Scientist: The target is a winged helix-turn-helix transcriptional regulator from Sulfolobaceae.

Target sequence: MDTLDKLIFYNIFINPRISKRELAKKLNLSLSSLIYRLNKLQKFIEGYYTYVDPVILGYKKAIVIHNQENISNESVRFKCIEGYIISEIFGEDINKEIEKISPTFYQIIPNRKYSLSKLDYKIINLLVKNPLISDKEIAIQLGKSSKTVNRHLSFLISNNFVKIVPRIDIAKLDFLLYSIISQTINKQIKHIFKYPPIYIGFAENLEEIVKLSKFGKISIKSEYKVNNWIFNDQKFRTQFYLN

Starting minibinder: SKKTHREVFREAAKYIDDELAKAILYGLLRRYEEEKNRRLARKVLREMRKLYGKRYPEAFRIADEFMS

Backbone model:
């Protein structure tokens, strides 16, 4: 991958739903040049995840560091090359969920308020089934205008209630995935997931990552996984089907 | 006859004073031993050699022998 391919890939990673025209404009590329490069990059993307923030159902959350290959109530995980796992977990009683895991480190994520409509939950359900479903297709399936769907989708993404995440084999890329634990202002930290004080980002090389060590503790990740927890979640079924 | 990742790390770490470099090296050696796909471990080792190779030449010689 050349430098331009890496820049395109990074932008797709942070916003997989960006229009090709908008991305070409942002990067000062012709649309045809962008499409050519996107077709080459497609081979590195095995699919897409839809991350759904458990807060949409009133769950509490924590970040945990542990070594268990399988845990319940897990929304996302990052395996570290150092041999441990960082997970976001959730539940009604987050302290009980933490105790089940007995992690070597944990931090409870502060609560936030939310207000989602029935339409928002229906859109989330479609996004989890098809992460790249178009606004038009959502509108057709839900009997709404594309403008209405776009407004609700923008709300969900901009508030981080959902995030579309490419599924990639990190070993095949010229990038490194890292985490940093930092208690300071992080304007200089390029990140793709944010669980203060934990940040997850991509870097082109190890030197770029080591420069971040002045901000906190860093580690290299080998893989990540986003779990589709809402398909089997009883509170989500109640919200979607009974309301 | 073949050394474990722990034995290799114990020897290599004697030459390393940077705690981040030690943590990453341990993870590389462990993954190289435990996983069939060693591409990421070799990739990160190349990156580490660029940054730390002149500072810790003996450590990376030991690691290279194990990962060869």
């Amino acid at each position: 991958m050349d430098t331009l391919d890496k820049l395109i890939f990074y932008n797709i990673f942070i916003n997989p739903r960006i229009s090709k025209r908008e991305l070409a404009k942002k990067l000062n590329l012709s649309l045809s040049s962008l499409i050519y490069r996107l077709n080459k990059l497609q081979k590195f993307i095995e699919g897409y995840y839809t991350y759904v923030d458990p807060v949409i159902l009133g769950y509490k959350k924590a970040i945990v560091i542990h070594n268990q290959e399988n845990i319940s109530n897990e929304s996302v995980r990052f395996k570290c090359i150092e041999g441990y796992i960082i997970s976001e977990i959730f539940g009604e009683d987050i302290n009980k969920e933490i105790e089940k895991i007995s992690p070597t480190f944990y931090q409870i994520i502060p609560n936030r308020k939310y207000s989602l409509s029935k339409l928002d939950y229906k859109i989330i359900n479609l996004l989890v089934k098809n992460p790249l479903i178009s606004d038009k297709e959502i509108a057709i399936q839900l009997g709404k205008s594309s403008k209405t769907v776009n407004r609700h989708l923008s709300f969900l993404i901009s508030n981080n209630f959902v995030k579309i995440v490419p599924r990639i084999d990190i070993a095949k890329l010229d990038f490194l995935l890292y985490s940093i634990i930092s208690q300071t202002i992080n304007k200089q930290i390029k990140h793709i997931f944010k669980y203060p004080p934990i940040y997850i980002g991509f870097a082109e090389n190890l030197e770029e990552i080591v420069k971040l060590s002045k901000f906190g503790k860093i580690s290299i990740k080998s893989e990540y996984k986003v779990n589709n927890w809402i398909f089997n979640d009883q509170k989500f079924r109640t919200q979607f089907y009974l309301n | 006859s073949k050394k474990t990742h722990r034995e290799v790390f114990r020897e290599a770490a004697k030459y390393i004073d940077d705690e981040l470099a030690k943590a990453i090296l341990y993870g590389l050696l462990r993954r190289y031993e435990e996983e069939k796909n060693r591409r990421l471990a070799r990739k990160v080792l190349r990156e580490m050699r660029k940054l730390y190779g002149k500072r810790y030449p003996e450590a990376f010689r030991i690691a290279d022998e194990f990962m060869s």

All structures and binding effects here are computed predictions, not laboratory measurements.

The binder's M48, in helix 3, rests against the target's L206. Would the M48Q mutant bind more weakly than the starting design, or more strongly?

Colleague: More weakly, the prediction says. The mutant has no reliable placement on the target. A polar amide probably makes a poor partner for that leucine, so M48 stays.

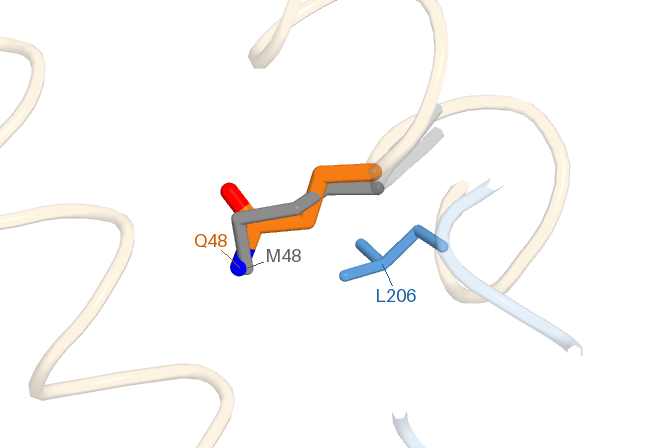
M48Q beside the target's L206, with the old side chain gray, the new one orange and target residues blue. Only one of the repeated predictions is pictured each time, with dashes for its possible hydrogen bonds; the text goes by what most predictions agree on, which may be fewer bonds.

Scientist: The binder's L40, also in helix 3, touches the target's I81, A171 and S222. Would L40A be worth keeping?

Colleague: No, predicted binding declines, and the binder's position becomes uncertain. Alanine is likely too short to fill the space leucine occupies.

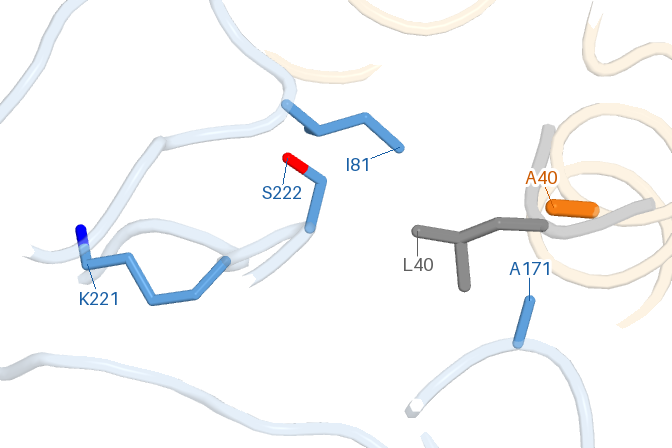
L40A, laid onto the earlier design's pose, with the target's I81, A171, K221 and S222.

Scientist: The binder's E47, in the same helix, lies against the target's L206 and hydrogen-bonds to its backbone. Any binding benefit from E47T?

Colleague: None. It's a predicted liability, with no clear bound arrangement. Threonine is shorter than glutamate and may be unable to reach that backbone.

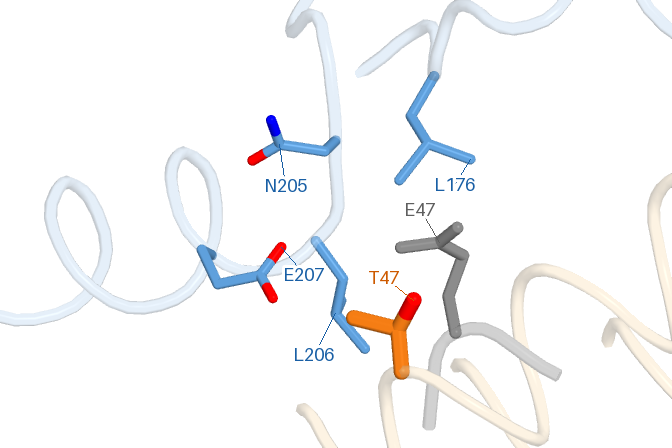
E47T with the target's L176, N205, L206 and E207.

Scientist: The binder's R61, in helix 4, has no lasting contact with the target. Would R61D weaken binding or strengthen it?

Colleague: Probably neither; the predictions are roughly equal. Aspartate makes no consistent contact either, which may be why the charge reversal is tolerated. Elsewhere, the binder's R31 gains a hydrogen bond to the target's C80 backbone, and its L40 leaves the target's I81. R61 stays.

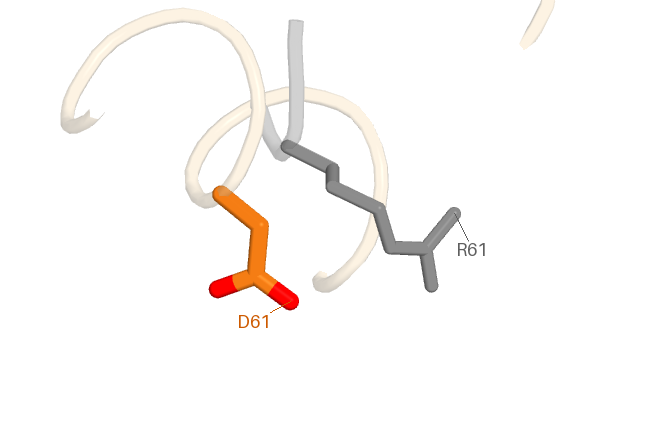
R61D, with no target residue close enough to be drawn.

Scientist: In helix 2, the binder's L20 sits against the target's V210 and I218. Is L20K worth adopting?

Colleague: Not especially; predicted binding barely changes. Lysine leans on the target's S213 instead, while the binder's R31 trades its hydrogen bond with the target's S222 for one with the C80 backbone. The new contacts may offset the lost ones in this design. L20 stays.

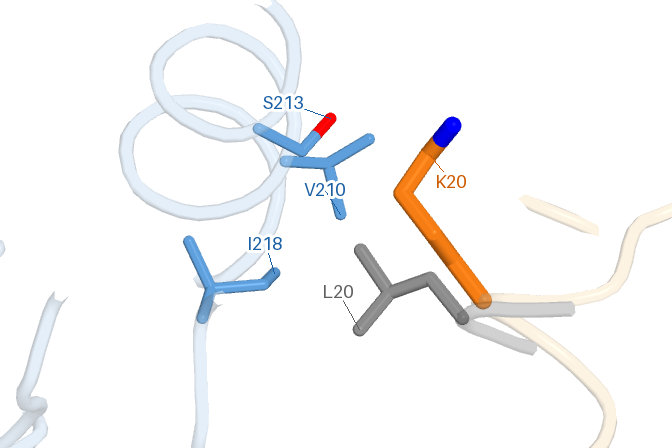
L20K with the target's V210, S213 and I218.

Scientist: The binder's L51, in helix 3, meets the target's L206, E207 and V210. Any benefit from L51V?

Colleague: Yes, a predicted benefit, making this the best design so far. Valine keeps the target's L206 and E207 but lets go of V210. The binder's E47 now touches the target's L176, while its L28 and L40 lose the target's I81. A smaller nonpolar side chain may let the helix settle differently, though the contacts alone don't explain the gain.

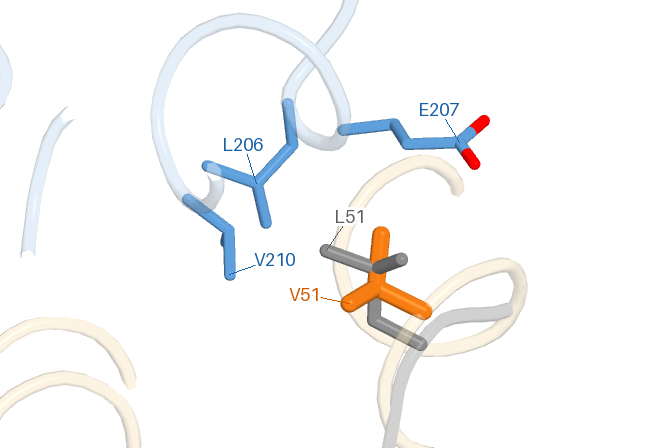
L51V with the target's L206, E207 and V210.

Scientist: The binder's R31, in helix 2, rests on the target's I81. Would the R31L mutant bind more weakly than the best design so far, or more strongly?

Colleague: More strongly, by prediction, so it is carried forward. Leucine keeps that contact, and plausibly suits isoleucine better than a charged side chain does. The binder's R30 also gains a hydrogen bond to the target's I81 backbone and contact with E82 and G83, although the binder's V44 loses touch with that isoleucine.

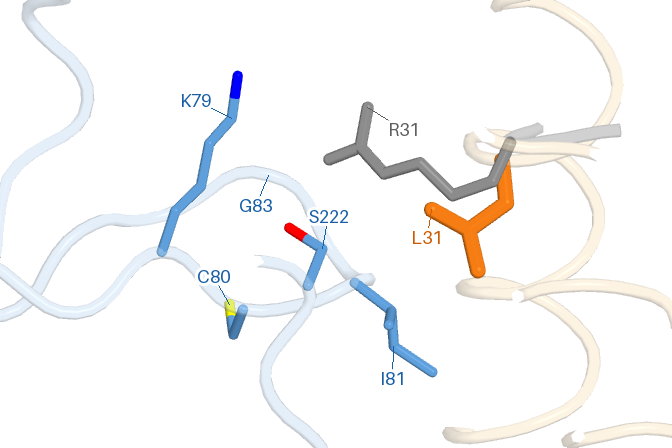
R31L with the target's K79, C80, I81, G83 and S222.

Scientist: The binder's L40 now touches the target's A171 and S222. Would L40S be worth keeping?

Colleague: No, predicted binding falls sharply, and no dependable complex emerges. Like alanine, serine probably leaves a gap, and it is polar as well.

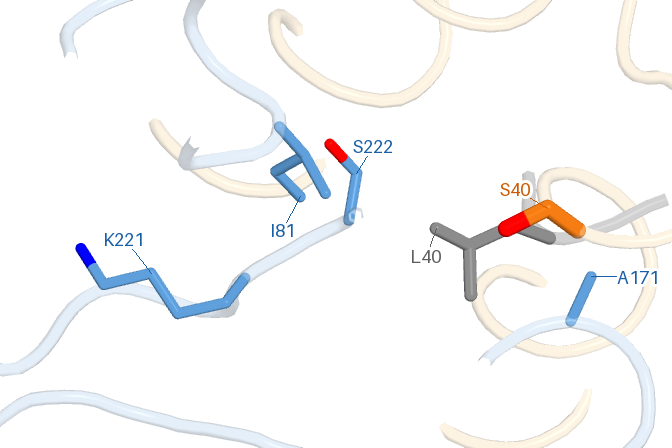
L40S with the target's I81, A171, K221 and S222.

Scientist: Any benefit from L31G, removing the binder's leucine that lies on the target's I81?

Colleague: None; it's expected to hurt binding. Glycine only grazes that isoleucine. The binder's L40 regains contact there, but its R30 loses both the hydrogen bond to the target's I81 and contact with G83. The binder's K36 also ends up near the target's similarly charged K79. Lost nonpolar bulk and a less stable helix could both contribute.

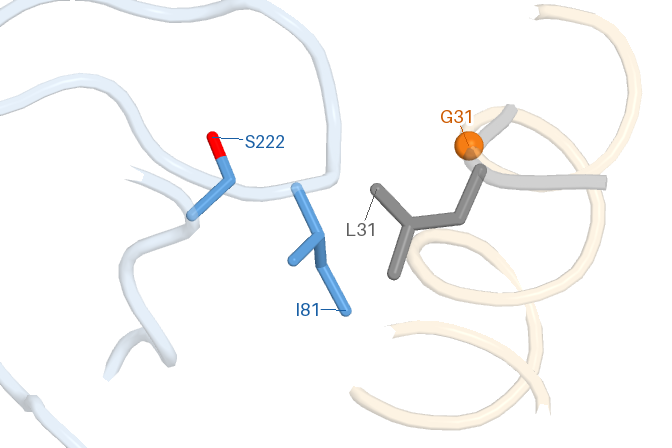
L31G with the target's I81 and S222.

Scientist: The binder's M48 still contacts the target's L206. Would the M48F mutant be weaker or stronger?

Colleague: Probably neither; modelled binding is about equal. The ring only brushes that leucine, and the binder's V44 loses the target's I220. Taken with glutamine, this suggests nonpolar character matters more here than exact shape. M48 stays.

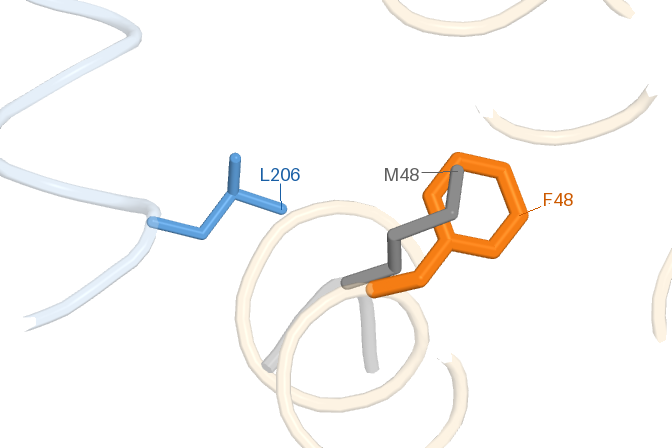
M48F beside the target's L206.

Scientist: The binder's G27, in helix 2, lightly touches the target's I81 and E82. Is G27H a replacement worth keeping?

Colleague: No, computed binding drops steeply, and the binder cannot be placed with confidence. The helix probably passes too close to the target to fit a histidine ring.

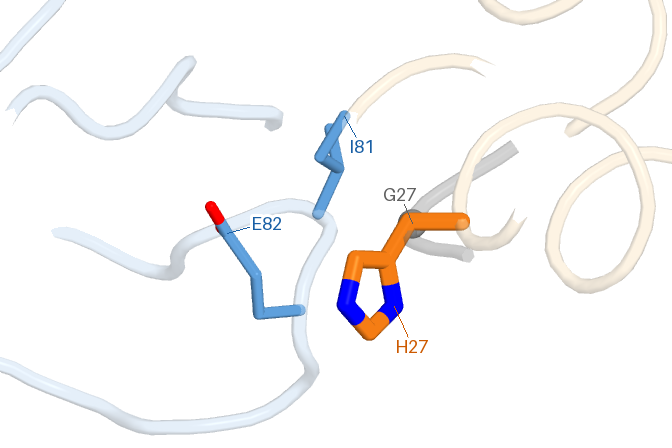
G27H with the target's I81 and E82.

Scientist: With V51 and L31 in place, the binder's L20 rests on the target's V210. Any benefit from L20K in this setting?

Colleague: None. It's a large predicted liability. Lysine contacts the target's I218 instead. The binder's Y52 also loses the target's V210, while its K43 gains the target's L176. The same replacement is neutral in the starting design, so this version may depend more on covering that valine.

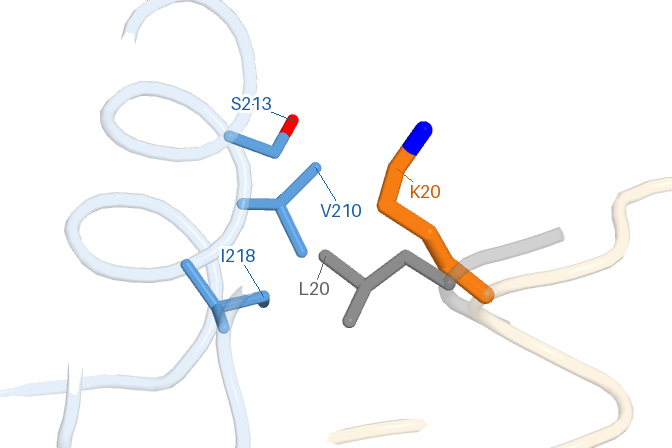
L20K in the updated design, with the target's V210, S213 and I218.

Scientist: The binder's K43, in helix 3, hydrogen-bonds to the target's backbone at I170, L173 and F175, and touches its A171. Would K43D weaken binding or strengthen it?

Colleague: Weaken it greatly, the prediction says. Aspartate loses those bonds and scarcely reaches the target's A171. It is short and negative, so it likely cannot stand in for an amine donating hydrogen bonds to backbone carbonyls. The binder's V44 also loses the target's I220, and separating the binder's R39 from the target's like-charged K172 evidently doesn't compensate.

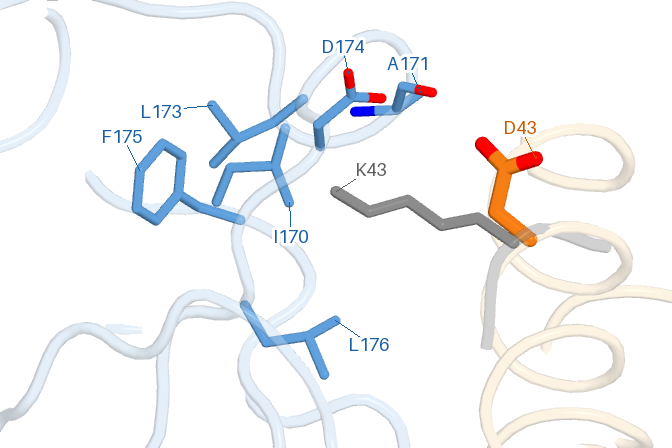
K43D with the target's I170, A171, L173, D174, F175 and L176.

Scientist: The binder's A23, in helix 2, just skims the target's E82. Would A23M be worth keeping?

Colleague: Yes, predicted binding improves, and it joins the best design so far. Methionine also only skims that glutamate, so the contacts don't explain the improvement.

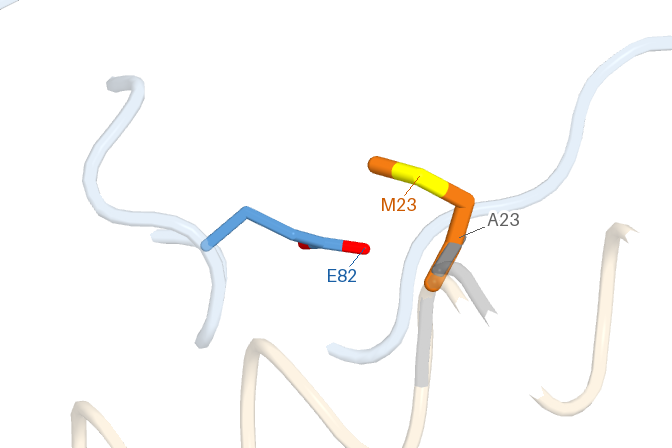
A23M beside the target's E82.

Scientist: The binder's L40 remains against the target's A171 and S222. Any benefit from L40M?

Colleague: None; predicted binding is weaker, although methionine keeps both contacts and adds the target's I170. Alongside alanine and serine, this suggests the site favors leucine's branched shape as well as its nonpolar bulk.

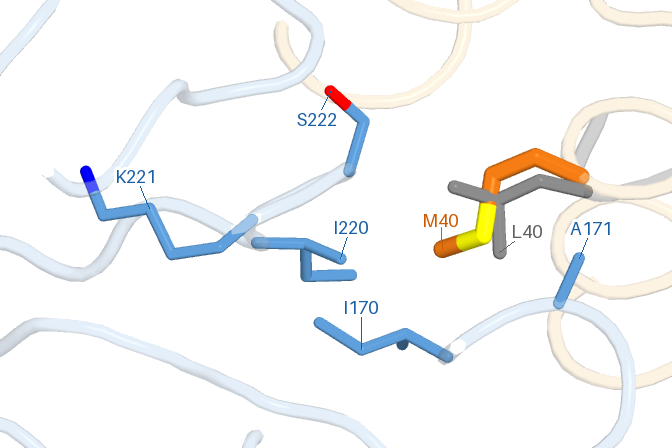
L40M with the target's I170, A171, I220, K221 and S222.

Scientist: Which design is best overall?

Colleague: The one carrying L51V, R31L and A23M. It is predicted to bind far better than the starting design, with a confidently modelled interface.

Its sequence: SKKTHREVFREAAKYIDDELAKMILYGLLRLYEEEKNRRLARKVLREMRKVYGKRYPEAFRIADEFMS

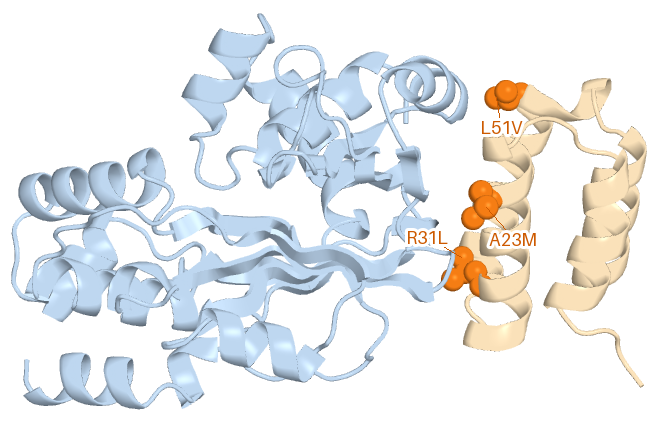
The whole final complex, with the target pale blue, the binder pale orange and side chains that differ from the start as orange spheres.

Scientist: What does this target want from a binder?

Colleague: The predictions favor nonpolar contacts from binder helices 2 and 3. The binder's L20, I24 and L31 meet the target's V210, I220 and I81, respectively, and its L40 fits against the target's A171 and S222. The binder's M48, V51 and Y52 gather around the target's L206. Leucine does best of the residues tried at binder positions 31 and 40, valine at 51 and methionine at 23, while 48 accepts methionine or phenylalanine.

They also favor long polar side chains that reach the target's backbone. The binder's K43 bonds to the target's I170, L173 and F175, its E47 to the target's L206, and its R30 to the target's I81 and E82.

On the binder, the predictions argue against aspartate at 43, threonine at 47, glutamine at 48, small residues at 31 or 40, and histidine in place of G27. Lysine at 20 is also best avoided once V51 and L31 are present.